The target is a PPOX class probable F420-dependent enzyme from Nocardiopsaceae.

Target sequence: MADVAFELTPRLRQRVDTERILWLSTASPSGQPAPRPVWFIWDGEAFVVYTFPASAKVAHIRANPKVAVHFNADFSGEEVDVLSGLAEVVTDPRPPSDVPAYREKYEPLVPEIGLTMAQVDEFYSVSVRVTPHRVWDVG

Starting minibinder sequence: GEEEFKRNVSDEFLEELLRRNPAGADYVRDIVARLRAEGKSEEEILDRVKTIAYLMILENGPYVMDPDYQ

Here is the predicted structure of the unmutated complex.
């Protein structure tokens, strides 16, 4: 059966706006799965993650673009949304503060990680775009 | 937080962190060379290296020293 362009489910459409974190899983060169929580926005086609260029996730994605992302489930194991897709590193993105959706969502939270928005713009200077192509969901 | 990390981190930890994270080591080397060319003091340069180390830990999580993760 032919794959149709991926569309977010109604629950996912709401979660991309409301969820603070997304879990991004990459594979190390040895094949070790490496999940971590990330801040993100949805741009209409992809999850966009601004990150530090020297982070392991960037090196992993450059070597193997196959990734998974998922949201936290609830305590009962319901509200499960897991997506697989391909990641791309963008080496000259707009600064995070120049992206209104990102700034609106995360600028108020930047002090909680001990940084300023200027430091985020300076150090989180690459982005990872994850284009999902399949979802596994429960609940 | 960042201030506490910077107060407590040893040179030995920084060296080990960079040795286990080649992409991080390359990034630090390039930044240090640039800051030296700009005439920044050794104190300013070390402070920047500590900021970078903190970010590496934030972005790599509890397994930042784990070779299987790298």
């Amino acid at each position: 059966m032919a794959d149709v362009a991926f569309e977010l489910t109604p629950r996912l459409r709401q979660r991309v706006d409301t969820e603070r974190i997304l879990w991004l899983s990459t594979a190390s060169p040895s094949g070790q799965p490496a999940p971590r929580p990330v801040w993100f926005i949805w741009d209409g086609e992809a999850f966009v993650v601004y990150t530090f260029p020297a982070s392991a996730k960037v090196a992993h994605i450059r070597a193997n673009p196959k990734v998974a992302v998922h949201f936290n489930a609830d305590f009962s194991g319901e509200e499960v949304d897991v997506l697989s897709g391909l990641a791309e590193v963008v080496t000259d993105p707009r600064p995070p503060s120049d992206v209104p959706a990102y700034r609106e969502k995360y600028e108020p939270l930047v002090p909680e990680i001990g940084l300023t928005m200027a430091q985020v713009d300076e150090f989180y200077s690459v982005s990872v775009r994850v284009t999902p192509h399949r979802v596994w969901d429960v609940g | 937080g960042e201030e506490e990390f910077k107060r407590n981190v040893s040179d030995e930890f920084l060296e080990e962190l960079l040795r286990r994270n080649p992409a991080g080591a390359d990034y630090v080397r390039d930044i240090v060379a640039r800051l030296r060319a700009e005439g920044k003091s050794e104190e300013e340069i070390l402070d920047r290296v500590k900021t970078i180390a903190y970010l590496m830990i934030l972005e790599n999580g509890p397994y930042v020293m784990d070779p299987d993760y790298q």

All structures and binding outcomes described here were computed, and none was measured experimentally.

## Mutant 1: Ala23Met + Glu59Phe

Binder Ala23, in helix 3, only grazed target Ala54. Glu59, in binder helix 4, hydrogen-bonded to target Thr51 and Tyr124 and formed a salt bridge with Lys57. The mutant was a poorer predicted binder than the starting sequence, which remained the working design. It could not be placed reliably on the target. Phenylalanine cannot make the polar bonds of glutamate, a plausible cause, although neither substitution was tested alone.

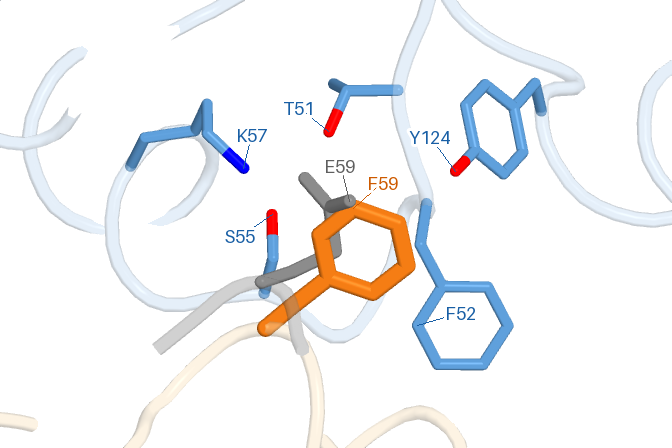
Glu59Phe, with the old side chain in gray, the new one in orange, and target residues including Thr51, Lys57 and Tyr124 in blue. Here and below, any dashes link polar atoms that lie close in one sampled model; only those that persist from model to model count as bonds in the text.

## Mutant 2: Tyr69Lys + Gln70Val

In the binder's C-terminal loop, Tyr69 rested against target Ala34 and hydrogen-bonded through its backbone to His60, while Gln70 brushed target Ser28, Pro29 and His60. The calculation disfavored this pair. The binding geometry was uncertain, so no new contact could explain the result.

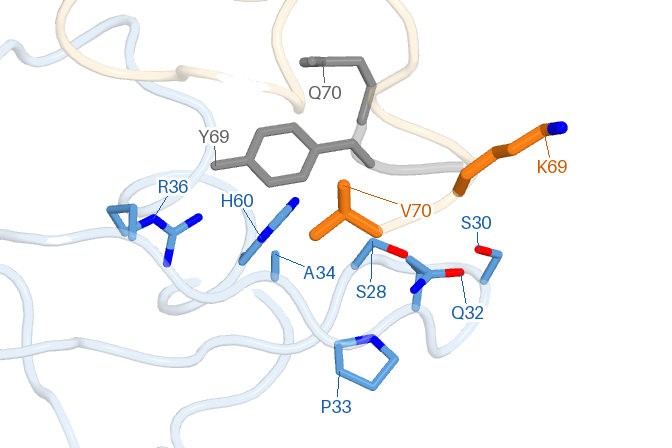
Tyr69Lys + Gln70Val laid onto the working design's pose, near target Ser28, Ala34 and His60.

## Mutant 3: Glu59Gly + Tyr69His

These substitutions replaced the glutamate bonded to target Thr51, Lys57 and Tyr124 and the tyrosine beside target Ala34. Together they were expected to hurt binding greatly. No dependable complex emerged. Glycine removes the carboxylate and tends to destabilize helices, and either effect may have contributed.

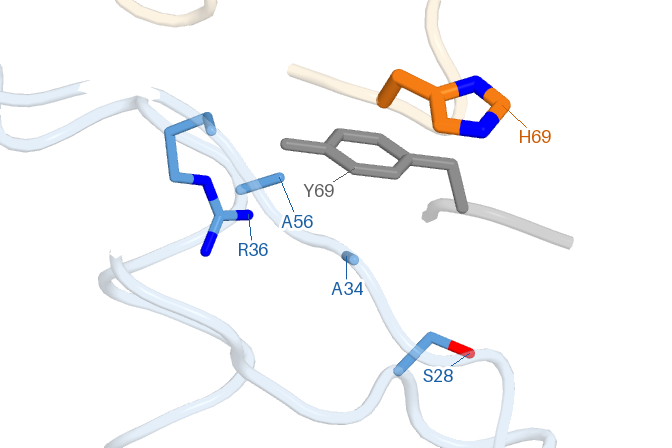
Tyr69His superimposed on the working design's pose, with target Ser28, Ala34, Arg36 and Ala56.

## Mutant 4: Leu55Met + Asn60Met

In binder helix 4, Leu55 sat against a hydrophobic patch formed by target Phe52, Leu115, Phe123 and Tyr124, and Asn60 hydrogen-bonded to the backbone of target Ala56. The double methionine mutant was a poorer predicted binder. Its placement was unresolved, but losing the polar group at position 60 or adding a longer, flexible chain at 55 could have been responsible.

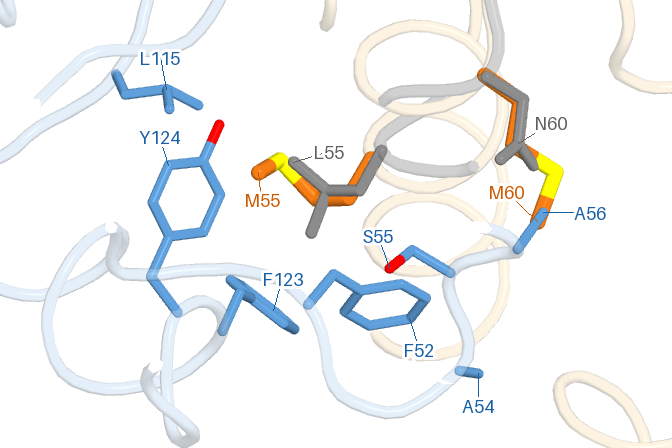
Leu55Met + Asn60Met among target Phe52, Ala56, Leu115, Phe123 and Tyr124.

## Mutant 5: Leu55Ser + Asn60Tyr

The same binder positions, facing the target's hydrophobic patch and Ala56 backbone, received serine and tyrosine. This combination was strongly disfavored by the calculation. Again there was no trustworthy pose. Serine offers little nonpolar surface, and tyrosine may have been too bulky beside the target backbone.

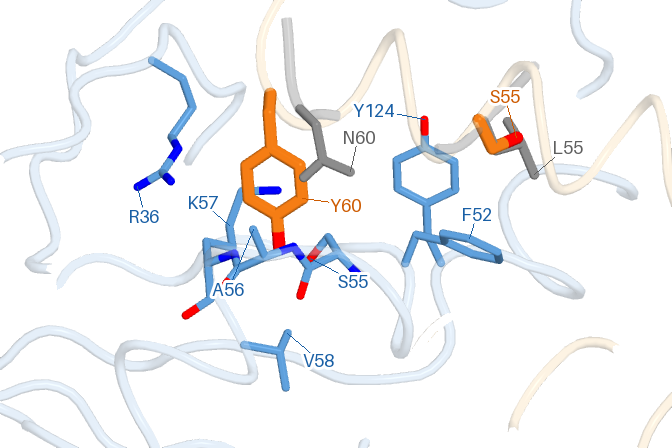
Leu55Ser + Asn60Tyr overlaid on the working design's pose, near target Phe52, Ala56, Lys57 and Tyr124.

## Mutant 6: Asn60Asp

Binder Asn60, bonded to the backbone of target Ala56, was exchanged for its acidic counterpart. The substitution was expected to help and entered the working design. Asp60 hydrogen-bonded to the backbones of target Ala56 and Lys57, lay against Ser55, and formed salt bridges with Arg36 and Lys57. Binder Glu59 also gained a backbone hydrogen bond to target Lys57. A negative charge with no added bulk probably suited this basic part of the site.

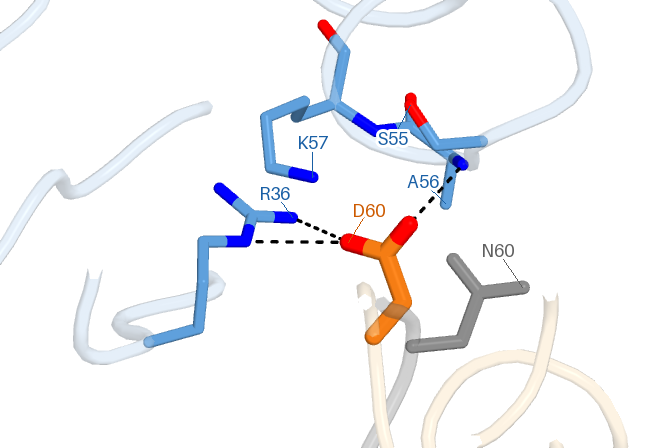
Asn60Asp beside target Arg36, Ser55, Ala56 and Lys57.

## Mutant 7: Glu2Leu + Leu55Val

Glu2, in binder helix 1, skimmed target Gly114, Leu115 and Gln119, while binder Leu55 contacted target Phe52, Leu115 and Phe123. The mutant was a far better predicted binder, and both substitutions were carried forward. Leu2 stayed peripheral, and Val55 met target Phe52, Phe123 and Tyr124. Binder Ala23, Ile52 and Tyr54 gained contacts with target Ala54, Phe123 and Leu115, respectively, while binder Tyr27 left target Ala54. The compact valine may have let the helices settle closer, though its effect was not separated from that of Leu2.

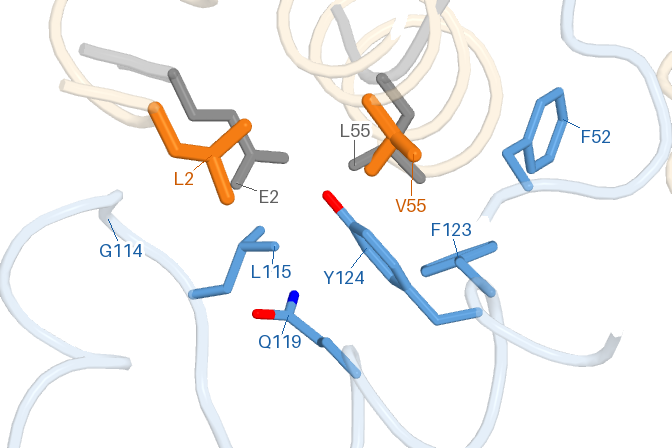
Glu2Leu + Leu55Val with target Phe52, Leu115, Gln119, Phe123 and Tyr124.

## Mutant 8: Gly24Leu + Ile31Lys

In binder helix 3, Gly24 scarcely reached target Ala54, and Ile31 had no persistent target contact. The calculation favored the mutant, which became the working design. Leu24 covered target Phe52 and Ala54, and Lys31 formed a salt bridge with target Glu122. Binder Met56 gained contact with target Ala54, and Asp60 a hydrogen bond to target Ser55, while Glu59 lost its backbone bond. Added nonpolar burial, a steadier helix without glycine and the new charge pair were all possible causes.

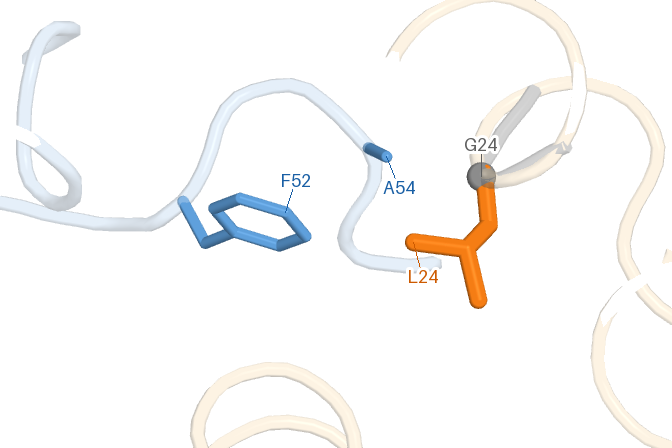
Gly24Leu next to target Phe52 and Ala54.

## Mutant 9: Lys31His + Tyr69His

Histidines replaced binder Lys31, paired with target Glu122, and binder Tyr69, now against target Gln32 and Ala34. Predicted binding was essentially unchanged, and the working design was kept. His31 only grazed target Glu122 and Phe123, and His69 shifted to target His60. Among other rearrangements, binder Asp60 traded its bond to target Ser55 for bonds to Arg36 and the Lys57 backbone. The lost contacts were apparently either minor or compensated.

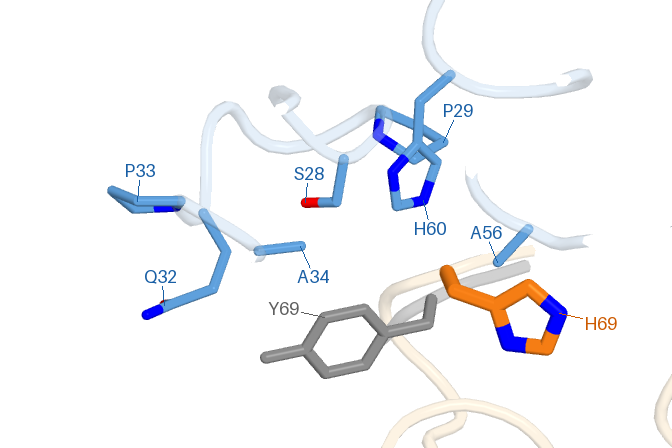
Tyr69His near target Gln32, Ala34 and His60.

## Mutant 10: Tyr54His + Asp60Leu

Tyr54, in binder helix 4, hydrogen-bonded to the backbone of target Ile113 and leaned on Leu115. Binder Asp60 bonded to target Ser55 and the Ala56 backbone. Replacing both was expected to hurt severely. His54 hardly reached its neighbors, Leu60 kept only a nonpolar contact with target Ala56, and binder Leu58 lost target Ile113. The loss of hydrogen bonds at two separate sites probably outweighed a new contact between binder Glu59 and target Phe52.

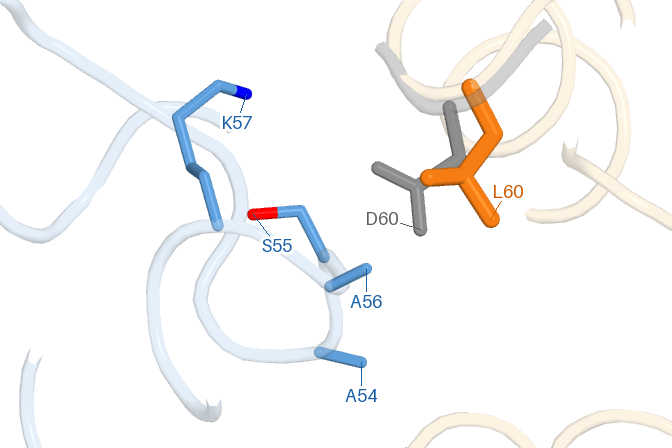
Asp60Leu alongside target Ser55, Ala56 and Lys57.

## Mutant 11: Leu2Gln + Gln70Tyr

Near the binder's termini, Leu2 lightly touched target Gly114, Leu115 and Gln119, and Gln70 brushed target Pro29. The calculation neither favored nor disfavored the pair, and it was not adopted. Gln2 hydrogen-bonded to target Gln119 and the Gly114 backbone, while Tyr70 rested on target Ala56. Such peripheral contacts may barely repay the cost of displacing water and ordering the chain ends.

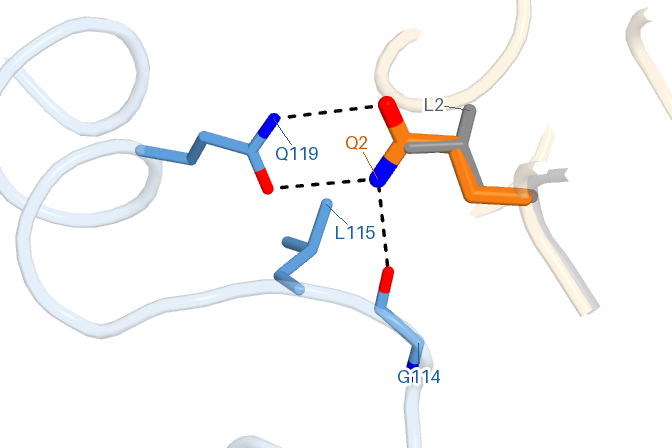
Leu2Gln with target Gly114, Leu115 and Gln119.

## Mutant 12: Tyr27Phe + Asp60His

Tyr27, in binder helix 3, lay against target Phe52 and Pro53, and binder Asp60 bonded to target Ser55 and Ala56. A much poorer predicted binder resulted. Phe27 preserved both ring contacts, whereas His60 kept the Ala56 backbone bond but lost Ser55. Binder Tyr63 also lost its contact with target Ala34 and its bond to Pro35, and binder Met56 left target Ala54. These changes pointed to the bulkier, nonacidic residue at 60, without isolating it.

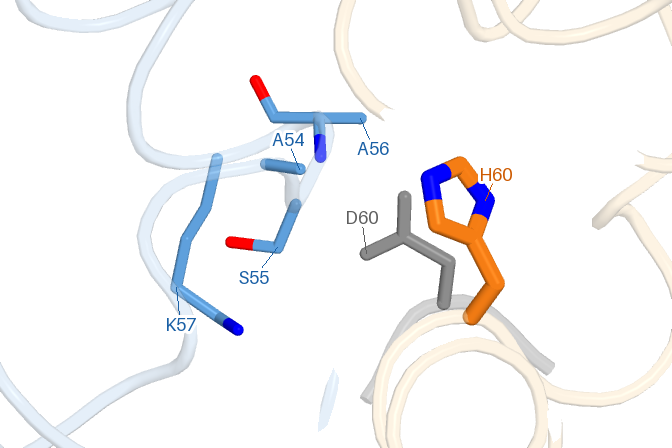
Asp60His beside target Ala54, Ser55, Ala56 and Lys57.

## Mutant 13: Tyr27Leu

Here the binder ring covering target Phe52 and Pro53 was the only side chain replaced. The substitution was disfavored by the calculation. Leu27 retained Phe52 but not Pro53, suggesting that an aromatic ring was needed to span both.

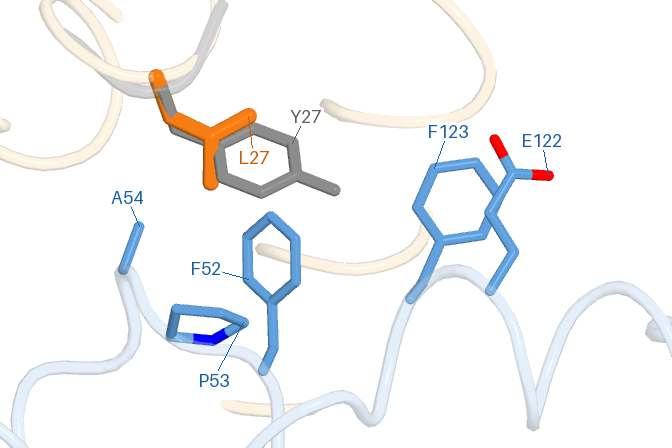
Tyr27Leu near target Phe52, Pro53 and Ala54.

## Mutant 14: Arg48Trp + Tyr69Gln

Arg48, in binder helix 4, formed a salt bridge with target Glu122 and lay along Phe123, while binder Tyr69 touched target Gln32 and Ala34. These substitutions were expected to hurt. Trp48 kept only the Phe123 contact, Gln69 hydrogen-bonded to target His60, and binder Asp60 lost its bond to target Ser55. Because a similar shift at 69 was tolerated in mutant 9, the missing salt bridge seemed the likelier cause.

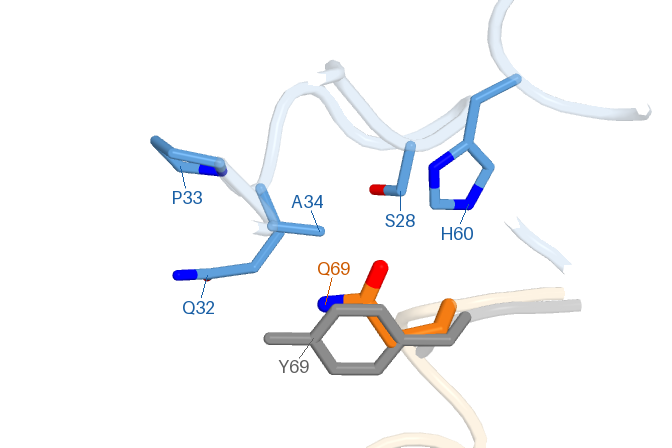
Tyr69Gln with target Gln32, Ala34 and His60.

## Mutant 15: Lys31Thr

Threonine replaced the binder lysine paired with target Glu122. The mutant was a comparable predicted binder, and Lys31 was retained. Thr31 made no lasting target contact, so this salt bridge appeared dispensable. By inference, the gain in mutant 8 owed more to Leu24 than to the charge pair.

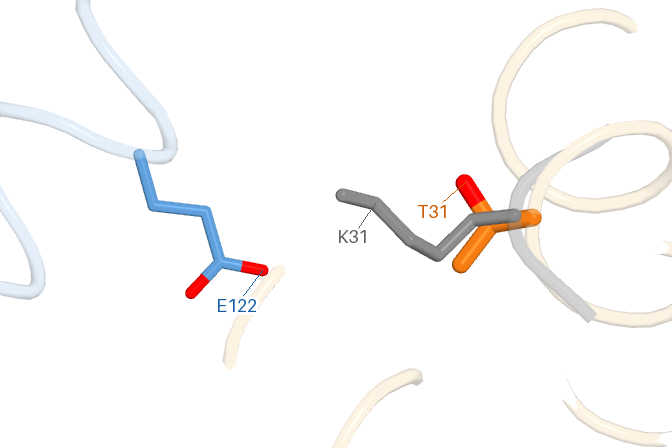
Lys31Thr opposite target Glu122.

## Mutant 16: Leu24Glu + Tyr63Phe

Binder Leu24 covered target Phe52 and Ala54. Tyr63, in the binder's C-terminal loop, lay across target Ala34, Pro35 and Arg36 and hydrogen-bonded to the Pro35 backbone. The calculation heavily disfavored the mutant. Glu24 kept only Ala54, and Phe63, lacking the hydroxyl, merely grazed Pro35. Binder Ala23, Val55 and Met56 also lost packing. A charge beside a nonpolar surface and the loss of a loop anchor could both have contributed.

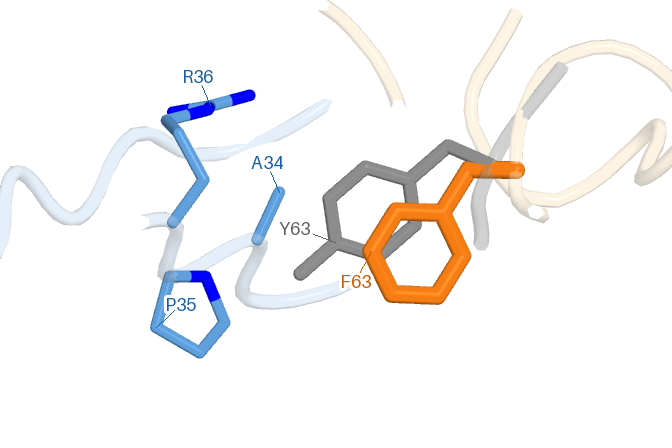
Tyr63Phe by target Ala34, Pro35 and Arg36.

## Mutant 17: Met56Phe

Met56, in binder helix 4, fitted against target Phe52, Ala54 and Ser55. Phenylalanine there gave a poorer predicted binder. It touched the same residues, so its own contacts did not explain the decline. The rigid ring may have displaced its neighbors, since binder Leu24 lost target Ala54 and Asp60 exchanged its bond to target Ser55 for one to the Lys57 backbone.

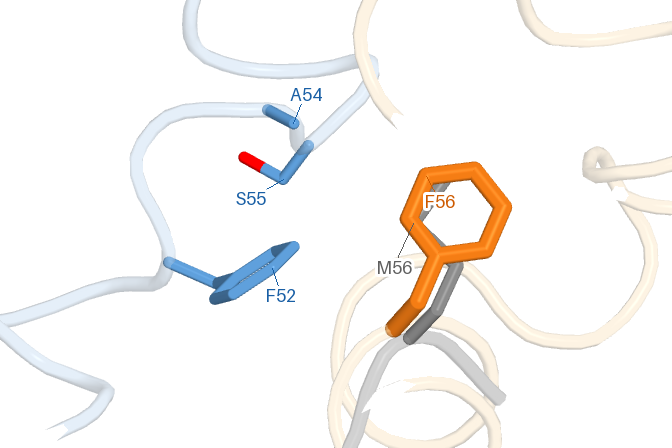
Met56Phe against target Phe52, Ala54 and Ser55.

## Mutant 18: Arg48Glu + Val55Met

Binder Arg48 engaged target Glu122 and Phe123, and binder Val55 contacted target Phe52, Leu115, Phe123 and Tyr124. The pair of substitutions was expected to hurt greatly. Glu48 placed a negative charge near target Glu122, Met55 lost target Phe52, and binder Asp60 lost its bond to target Ser55. Charge repulsion and a poorer fit to the patch were both plausible, in line with mutants 14 and 4.

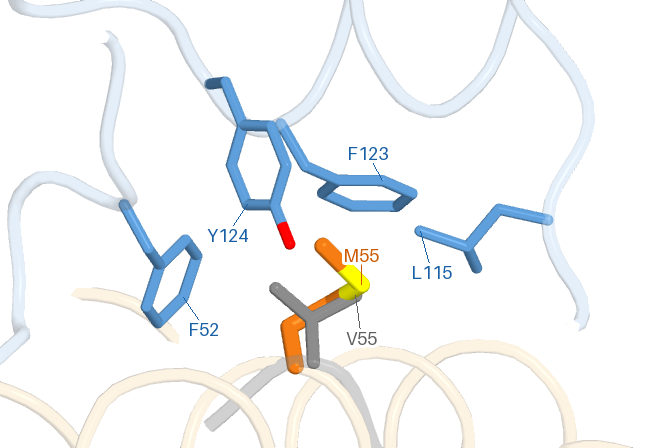
Val55Met among target Phe52, Leu115, Phe123 and Tyr124.

## Best design and preferences of the target

Mutant 8 was the best design overall and a far better predicted binder than the start. It carried Glu2Leu + Gly24Leu + Ile31Lys + Leu55Val + Asn60Asp, and its interface was modelled with confidence.

Final sequence: GLEEFKRNVSDEFLEELLRRNPALADYVRDKVARLRAEGKSEEEILDRVKTIAYVMILEDGPYVMDPDYQ

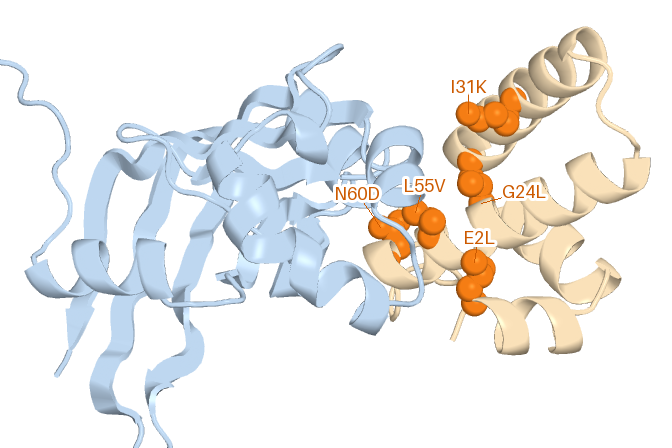
The whole final complex, with the target in pale blue, the binder in pale orange and side chains that differ from the start as orange spheres.

The predictions favored a closely fitted nonpolar face on binder helices 3 and 4, laid over target Phe52, Pro53, Ala54, Leu115, Phe123 and Tyr124. This face did best with leucine at 24, an aromatic ring at 27, compact valine at 55 and flexible methionine at 56. Around it, the preferred polar anchors were arginine at 48 for target Glu122, glutamate at 59 for target Thr51, Lys57 and Tyr124, and aspartate at 60 for target Ser55 and Ala56, although the aspartate's salt bridges varied between models. Binder tyrosines at 54 and 63 added hydrogen bonds to the target backbone at Ile113 and Pro35. Binder positions 2, 31 and 70 appeared more permissive, and extra contacts there brought no evident benefit.

Single substitutions supported aspartate over asparagine at 60 and argued against leucine at 27 and phenylalanine at 56. Less certainly, because the substitutions came in pairs, the predictions also favored avoiding acidic residues at 24 and 48, serine or methionine at 55, bulky residues at 60, and removal of the polar groups at 48, 54, 59 and 63.